The target is a YukD family type VII secretion protein from Ligilactobacillus.

Target sequence: MDEQLIRIGLKYAGTVYDLQVSKKTTLKLLAEQLGPALAVVNVNLPAKFELHLLNKALTLDENVPLQAYPLGNGDQFEVSVRKENDDDK

Starting binder sequence: DINGYKPDLTVILPPYDPNSPYYYIDFYVKFTKEGKPPFEVIIRIRIDKKTGTISRIKIRFFDLN

Predicted complex (target, then binder):
Amino acid sequence: MDEQLIRIGLKYAGTVYDLQVSKKTTLKLLAEQLGPALAVVNVNLPAKFELHLLNKALTLDENVPLQAYPLGNGDQFEVSVRKENDDDK
Amino acid sequence: DINGYKPDLTVILPPYDPNSPYYYIDFYVKFTKEGKPPFEVIIRIRIDKKTGTISRIKIRFFDLN
């Protein structure tokens, strides 16, 4: 089985960005790289954010490679900012 | 510097293709941070020739080393 890239969408501020990434990446690494990358074209992500998978009932661990999950080309993520008050105190 | 990464940017204009309905602008960027492996991206902006608007933004991520 050949190693493959995955093409995913990132929704932010009304725009969808077409990302081509290794299936071996993690959401944590991708989030770290997205800020610098988008800043090149004057798109400024929040200082802290999460990547949430859209339209699938699947929760992803940010430290687990994407290839461990049933993701495919065309899956969409959104940039999400977690609120302080959602910790079920 | 975002998340401590320093960019090294090159702008690339692909050869003009009069038969394409699009213009393309590529940004090649190498990012470096002390103590971390570098990475590169290519950001391709596709512009519709007739409307002059961006119709696609693609980012390809590469790991170096």

None of these binders has been made or assayed, so all structures and effects on binding are computed predictions.

The first candidate introduces L9M+I45V+S55A into the starting binder, whose Leu9 and Ile45 only graze target Val40 and Val41, respectively, and whose Ser55 has no stable contact. The mutations are expected to leave affinity about the same. Met9 and Val45 remain marginal, Ala55 stays off the target, and binder Ile43 loses its packing on target Val41. These positions probably lie too far out for mild substitutions to matter. The starting design is kept.

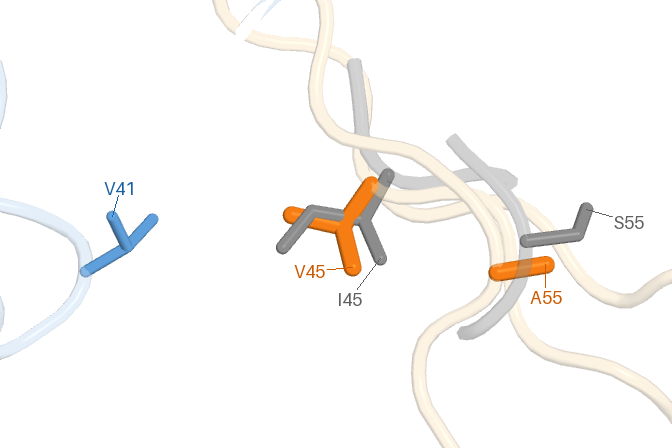
I45V and S55A are shown with target Val41, with old side chains in gray, new ones in orange and target residues in blue. Here and below, any dashes link polar atoms that lie close in one sampled model; a bond that most other predictions lack is treated as absent in the text.

S55A+K58A+I59V alters the binder's fourth strand, which pairs with a target strand. Ser55 has no steady partner, Lys58 rests against target Asp18 and Gln20, and Ile59 forms backbone hydrogen bonds with both while packing on target Leu19 and Leu38. Little change in affinity is expected, and the mutations are set aside. Ala58 only brushes Asp18, Val59 gives up Leu38, and binder Ile57 gains target Val41. The backbone bonds survive, which may explain why shorter side chains are tolerated.

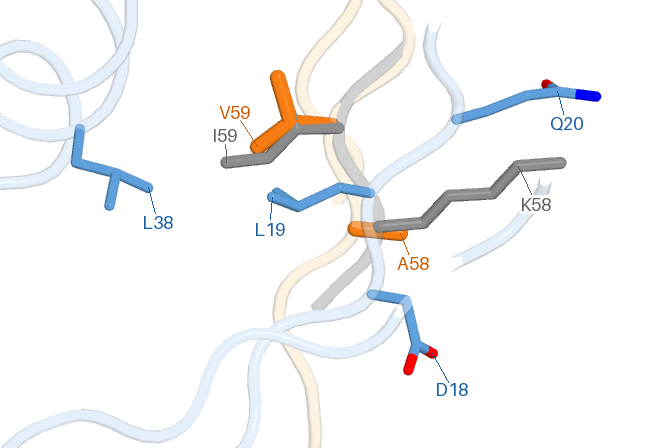
I59V and K58A are shown with target Asp18, Leu19, Gln20 and Leu38.

The next candidate is Y5S+R56K+R60K. Binder Tyr5 lies in a loop against target Glu32 and Pro36, Arg56 forms a salt bridge with target Asp18, and Arg60 touches target Gln20. This combination is expected to reduce affinity. Both lysines preserve the arginines' interactions, but Ser5 has no stable contact, and binder Ile2 and Asn3 lose their hold on the target helix. The likeliest cause is removal of an aromatic ring that steadies the loop.

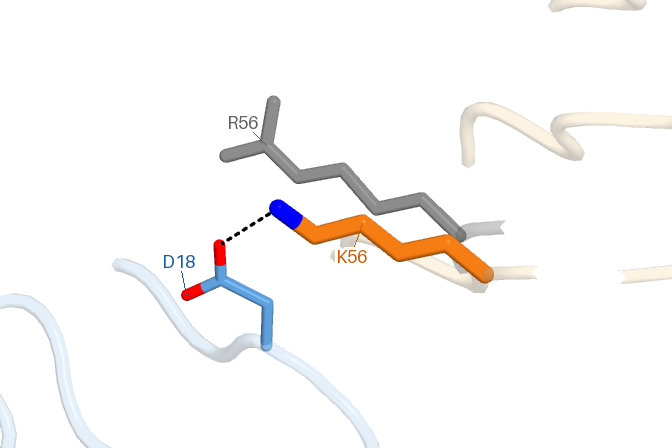
R56K is shown beside target Asp18.

Y5R+F39Y+K58R replaces the same tyrosine, along with binder Phe39, which packs on target Gln33, and Lys58, which meets target Asp18 and Gln20. Together they are expected to hurt. Tyr39 adds a hydrogen bond to the Gln33 backbone, and Arg58 forms a salt bridge with Asp18 but approaches the like charge of target Arg7. Arg5 finds no steady partner, and binder Asn3 and Lys33 let go of target Glu32. Disruption of the loop, perhaps with charge repulsion, appears to outweigh the new polar bonds.

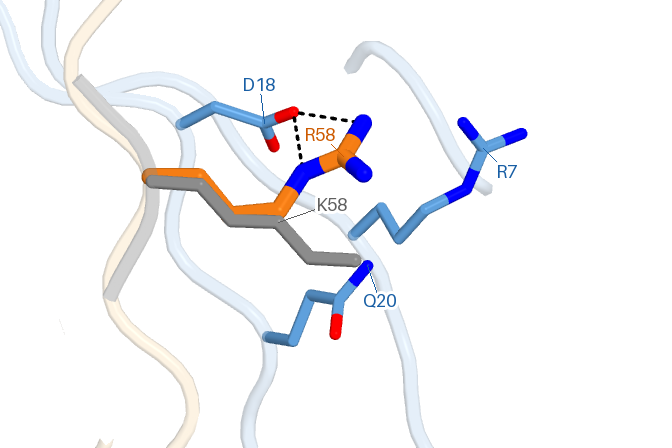
K58R is shown with target Arg7, Asp18 and Gln20.

I2N+N3G+P38D changes only binder loops. Ile2 sits on target Gly35 and Pro36, Asn3 hydrogen-bonds to the backbone of target Glu32, and Pro38 makes no lasting contact. Affinity is expected to hold steady, so the starting design remains the best design so far. Asn2 retains Pro36, Gly3 and Asp38 engage nothing consistently, and binder Tyr5 and Lys33 lose Glu32. These Glu32 interactions therefore seem dispensable, at least while Tyr5 still covers Pro36.

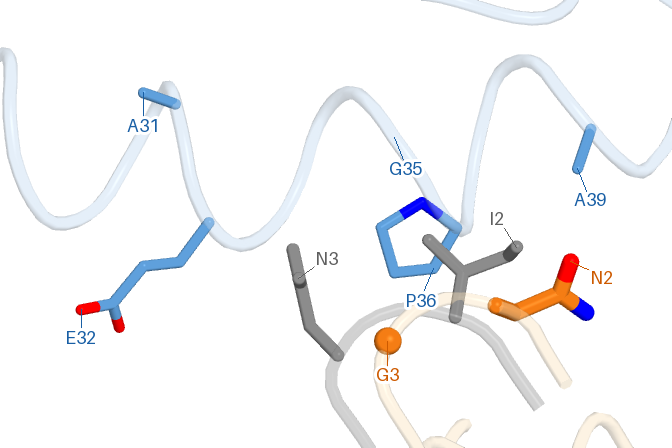
I2N and N3G are shown with target Glu32, Gly35, Pro36 and nearby helix residues.

In I2N+F27H+K58S, the binder residues replaced are Ile2 on target Gly35 and Pro36, Phe27 on target Val40 and Val41, and Lys58 on target Asp18 and Gln20. The set is expected neither to help nor to hurt and is not retained. His27 covers both valines, Asn2 and Ser58 make only faint contact, and binder Lys33 loses its salt bridge. A smaller, more polar ring apparently suffices at position 27.

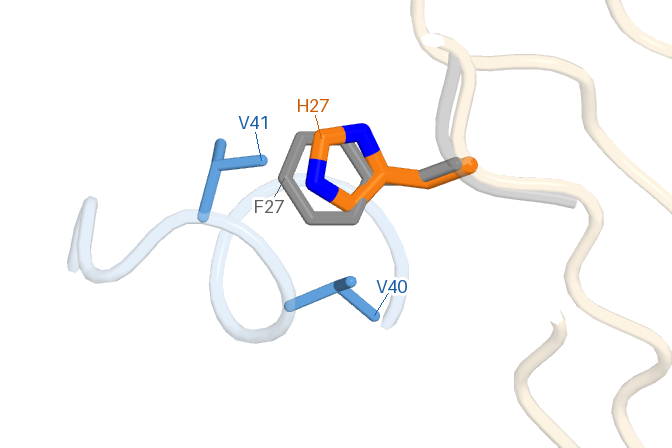
F27H is shown against target Val40 and Val41.

N3K+F27S+F39Y revisits binder Asn3, bonded to target Glu32, Phe27 on the target's valine pair, and Phe39 on target Gln33. No appreciable shift in affinity is expected, and the starting design stays. Lys3 skims target Ala47, Ser27 leaves the valines, and the binder's Lys33 salt bridge disappears. Meanwhile, Tyr39 hydrogen-bonds to the Gln33 backbone, binder Tyr5 bonds to Glu32, and binder Ile2 reaches target Ala39. Either these gains compensate or the Phe27 ring contributes little.

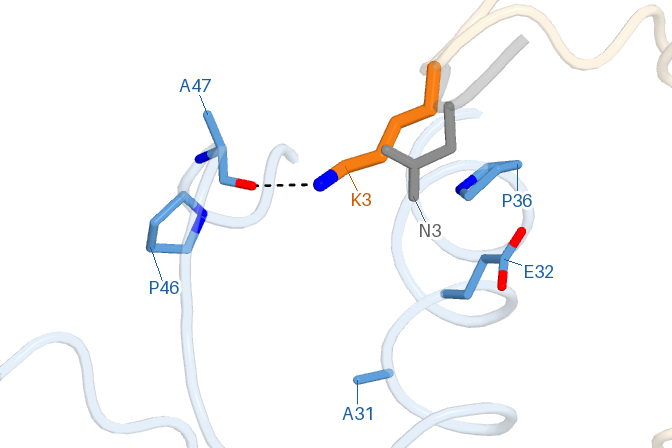
N3K is shown with target Ala31, Glu32, Pro36, Pro46 and Ala47.

F27R+F31N+F61V exchanges three binder phenylalanines. Phe27 contacts target Val40 and Val41, and Phe31 contacts target Pro36, Ala37 and Val40. Phe61 bonds to the backbone of target Gln20 and sits between the target's strand and helix, among Leu19, Val21, Leu30, Gln33, Leu34 and Ala37. This candidate is expected to reduce affinity sharply. No reliable bound arrangement emerges, so new contacts cannot be assigned. Stripping so much hydrophobic surface is a plausible cause, although no single mutation can be blamed.

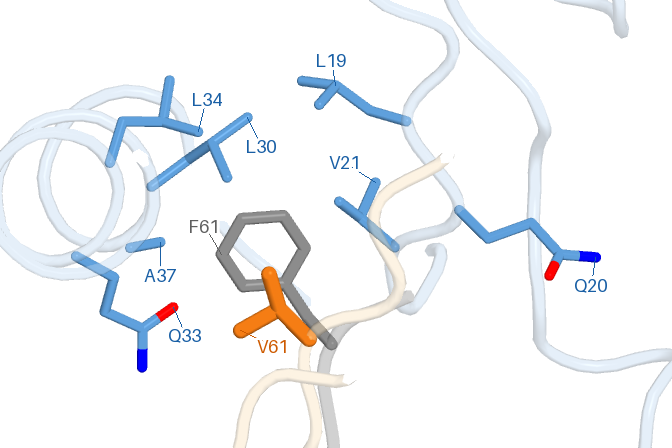
F61V is shown with target Leu19, Val21, Leu30, Gln33, Leu34 and Ala37.

L9Y+R60Y+F61D acts on binder Leu9 at the fringe of target Val40, Arg60 on target Gln20, and Phe61 in its pocket. The mutations are expected to hurt. Tyr9 has no stable contact, and Tyr60 hardly reaches Gln20. Asp61 keeps the backbone bond and adds another hydrogen bond to Gln20, but the pocket packing is gone. A short, charged side chain is probably a poor substitute for a ring in such nonpolar surroundings.

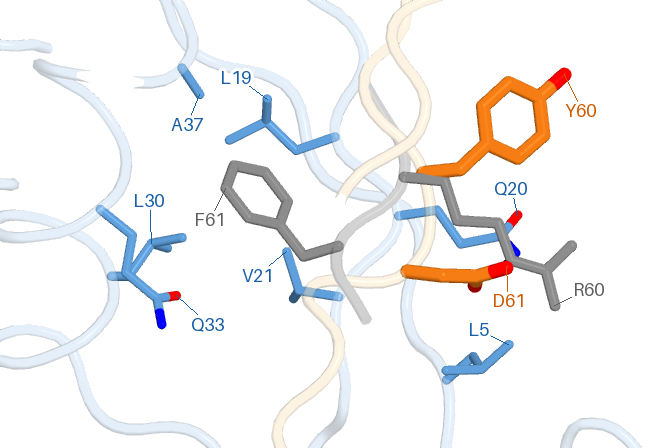
F61D and R60Y are shown with target Leu19, Gln20, Val21, Leu30, Gln33 and Ala37.

K58S+I59V+R60A shortens consecutive binder side chains: Lys58 on target Asp18 and Gln20, Ile59 on target Leu19 and Leu38, and Arg60 on Gln20. Expected affinity is essentially unchanged, and the candidate is not adopted. Ser58 and Ala60 make only glancing contacts, while Val59 keeps Leu19 and its backbone bonds. This stretch seems to depend more on strand pairing than on long side chains.

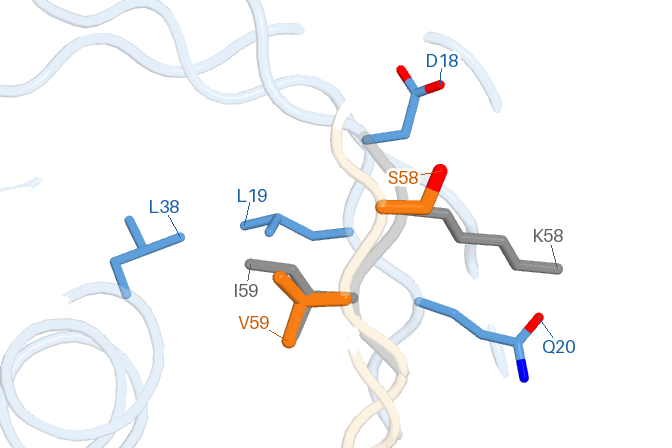
I59V and K58S are shown with target Asp18, Leu19, Gln20 and Leu38.

Y5H+F31L+F61L replaces binder Tyr5 on target Glu32 and Pro36, Phe31 on target Pro36, Ala37 and Val40, and the pocket residue Phe61. Making these changes is expected to reduce affinity. His5 and Leu31 pack only on Pro36, Leu61 packs only on target Val21, and binder Asn3 and Lys33 release Glu32. Hydrophobic character alone appears insufficient, perhaps because leucine lacks the reach and broad face of phenylalanine.

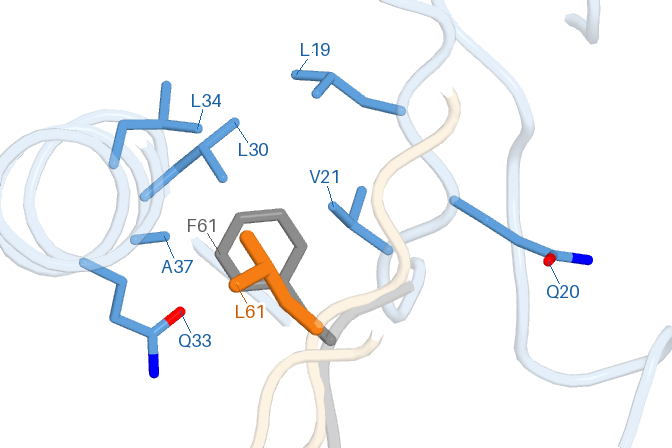
F61L is shown with target Leu19, Val21, Leu30, Gln33, Leu34 and Ala37.

L9T+V29T+I59V involves three binder strands. Leu9 grazes target Val40, Val29 packs against it, and Ile59 touches target Leu19 and Leu38. The combination is expected to enhance affinity and becomes the best design so far. The threonines make the same contacts as their predecessors, Val59 drops Leu38 while staying paired with the target strand, and binder Ile43 loses Val40. These contacts do not explain the gain. Earlier candidates containing I59V were neutral, which hints at a role for the threonines, whose branched, polar side chains suit partly exposed strands.

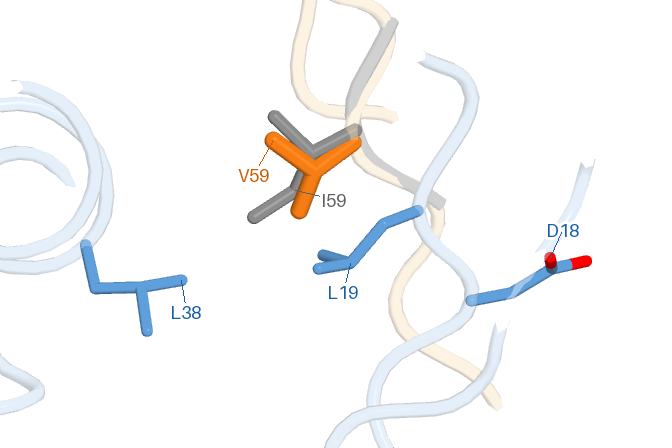
I59V is shown with target Asp18, Leu19 and Leu38.

On this new background comes E40L+K58A+R60A. Binder Glu40 has no steady contact, Lys58 rests on target Asp18 near the positive charge of target Arg7, and Arg60 lies against target Gln20. These mutations are expected to help, and all are carried forward into the best design so far. Leu40 stays off the target, and both alanines make only slight contact. Relief of repulsion with Arg7 may contribute, as may an effect of Leu40 on the binder's own sheet. Similar trimming at 58 and 60 was neutral earlier, so the cause is unresolved.

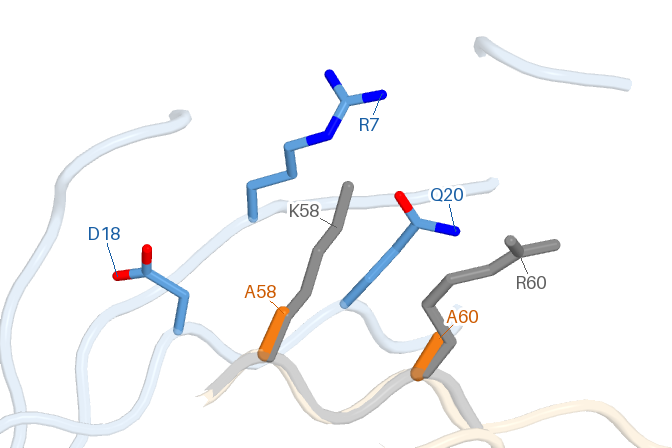
K58A and R60A are shown with target Arg7, Asp18 and Gln20.

I2M+F31V+A60Y mutates binder Ile2 on target Gly35 and Pro36, Phe31 on target Pro36 and Ala37, and Ala60 at the edge of target Gln20. Relative to the best design so far, it is expected to hurt substantially. Met2 meets Pro36 and target Ala39, and Tyr60 packs on Gln20. However, Val31 misses Ala37, binder Phe27 loses target Val40, and binder Asn3 loses target Glu32. Removal of the Phe31 ring is a likely contributor, consistent with the other candidates that replace it.

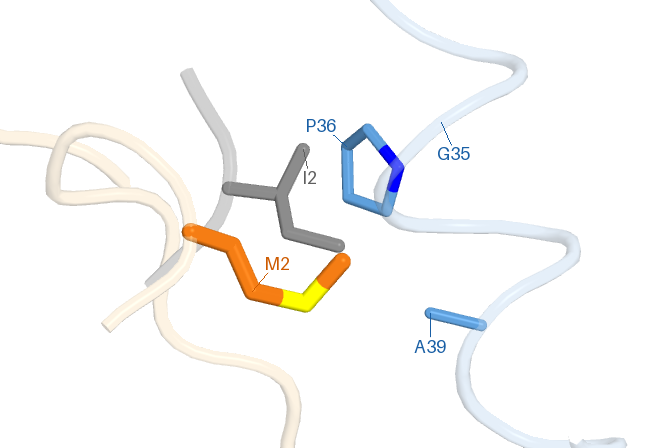
I2M is shown with target Gly35, Pro36 and Ala39.

I2Y+T9F+F61W enlarges binder Ile2 on target Gly35 and Pro36, Thr9 near target Val40, and Phe61 in the pocket. This is expected to reduce affinity greatly. Tyr2 contacts Pro36 and target Ala39, and Phe9 has no stable partner. Trp61 occupies the pocket, gaining target Leu19 and a hydrogen bond to target Gln33, but both it and binder Val41 lose target Ala37, and binder Thr29 loses Val40. The larger ring may shift the binder's sheet against the target helix, although the other mutations could share responsibility.

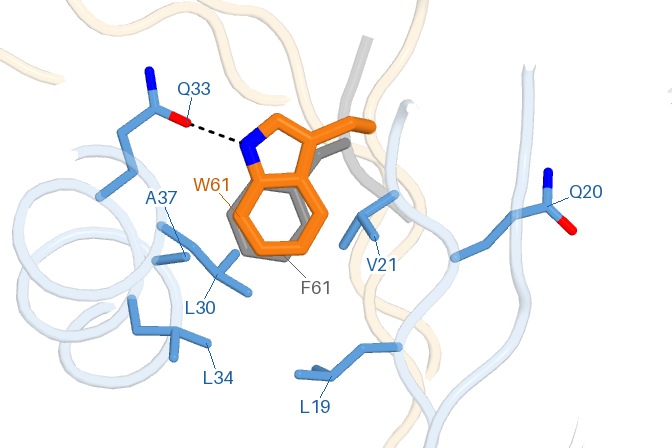
F61W is shown with target Leu19, Val21, Leu30, Gln33, Leu34 and Ala37.

T9M+T29V+V59I changes binder Thr9, which brushes target Val40, Thr29, which packs on it, and Val59 on target Leu19. The candidate is expected to hurt. Met9 remains peripheral, Val29 keeps Val40, and Ile59 regains target Leu38. Binder Ile43 also recovers Val40, while binder Val41 loses target Ala37. Added hydrophobic contact does not appear to be beneficial in itself, and the contacts offer no clear explanation for the decline.

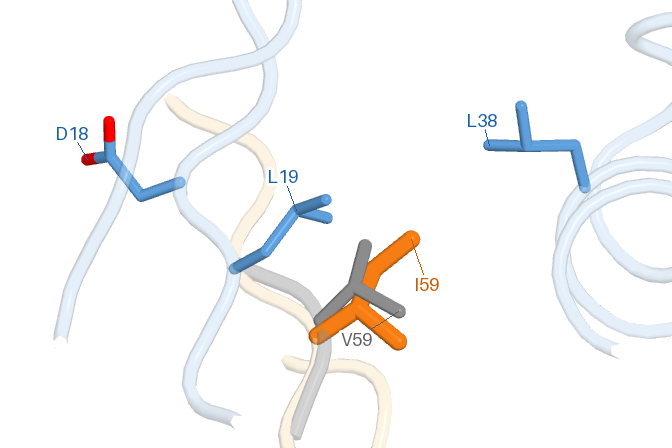
V59I is shown with target Asp18, Leu19 and Leu38.

T29V+V59I+A60R restores starting residues where binder Thr29 meets target Val40, Val59 meets target Leu19, and Ala60 skims target Gln20. The reversal is expected to reduce affinity. Val29 holds Val40, Ile59 again reaches target Leu38, and Arg60 packs on and hydrogen-bonds to Gln20, so lost contacts are not the explanation. This candidate shares T29V+V59I with the preceding one, suggesting that Thr29, Val59 or their combination is preferred.

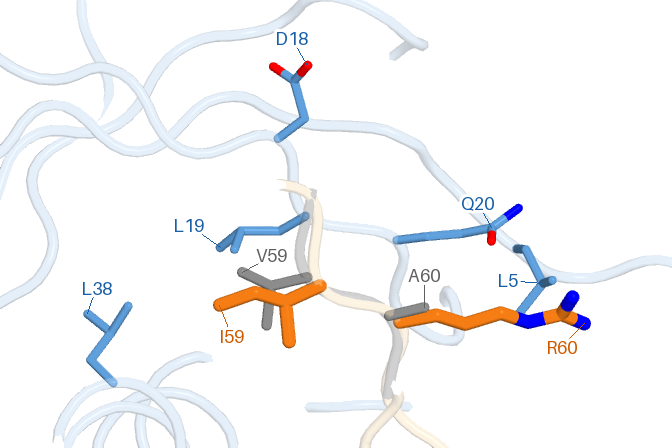
V59I and A60R are shown with target Leu5, Asp18, Leu19, Gln20 and Leu38.

Y5K+R56D+V59Y substitutes binder Tyr5 on target Glu32 and Pro36, Arg56 in its salt bridge with target Asp18, and Val59 on target Leu19. These mutations are expected to hurt severely. The binder cannot be placed on the target with confidence, so any explanation rests on chemistry alone. Asp56 could repel Asp18, Tyr59 could crowd the paired strands, and Lys5 lacks the ring that seems to support the loop.

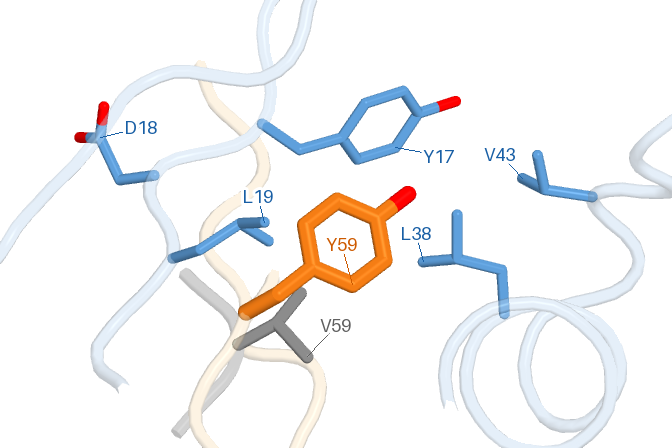
V59Y is overlaid on the earlier design's pose, with target Tyr17, Asp18, Leu19, Leu38 and Val43.

The best design overall carries L9T+V29T+E40L+K58A+I59V+R60A. Together these mutations are expected to enhance affinity greatly over the starting binder, and the interface is predicted with confidence.

Final binder sequence: DINGYKPDTTVILPPYDPNSPYYYIDFYTKFTKEGKPPFLVIIRIRIDKKTGTISRIAVAFFDLN

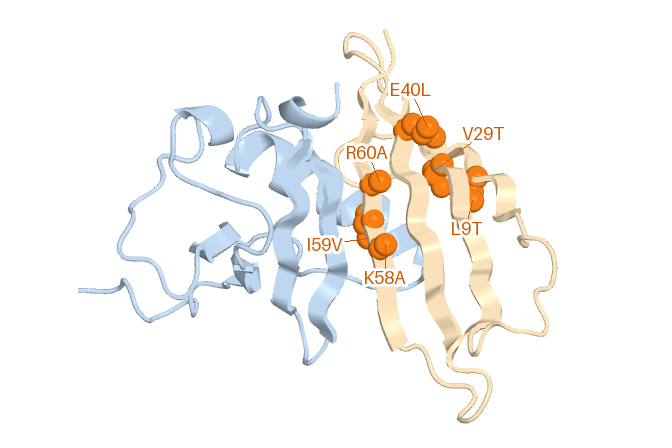
The final complex is shown with the target in pale blue, the binder in pale orange and the side chains that differ from the start as orange spheres.

The predictions favor a binder that pairs with the target's strand and covers the neighboring helix. Binder Ile57, Val59 and Phe61 supply backbone hydrogen bonds to target Asp18 and Gln20, supported by a positive side chain at position 56 opposite Asp18. The main packing appears to come from phenylalanine at 61 in the pocket between strand and helix, phenylalanine at 31 over target Pro36 and Ala37, and tyrosine at 5 against Pro36. Every candidate that replaces one of these rings has lower expected affinity, although always alongside other mutations.

Around that core, the favored binder has threonines at 9 and 29 near target Val40, a compact valine at 59, alanines at 58 and 60, and leucine at the noncontacting position 40, all supported as combinations rather than individually. Binder positions 2, 3 and 27 appear more tolerant. The predictions argue against shrinking the key rings, placing aspartate or tryptophan at 61 and, more tentatively, putting negative charge at 56, positive charge at 58 near target Arg7, or bulk at 59. Extra hydrogen bonds or packing elsewhere are not expected to make up for a disturbed aromatic core.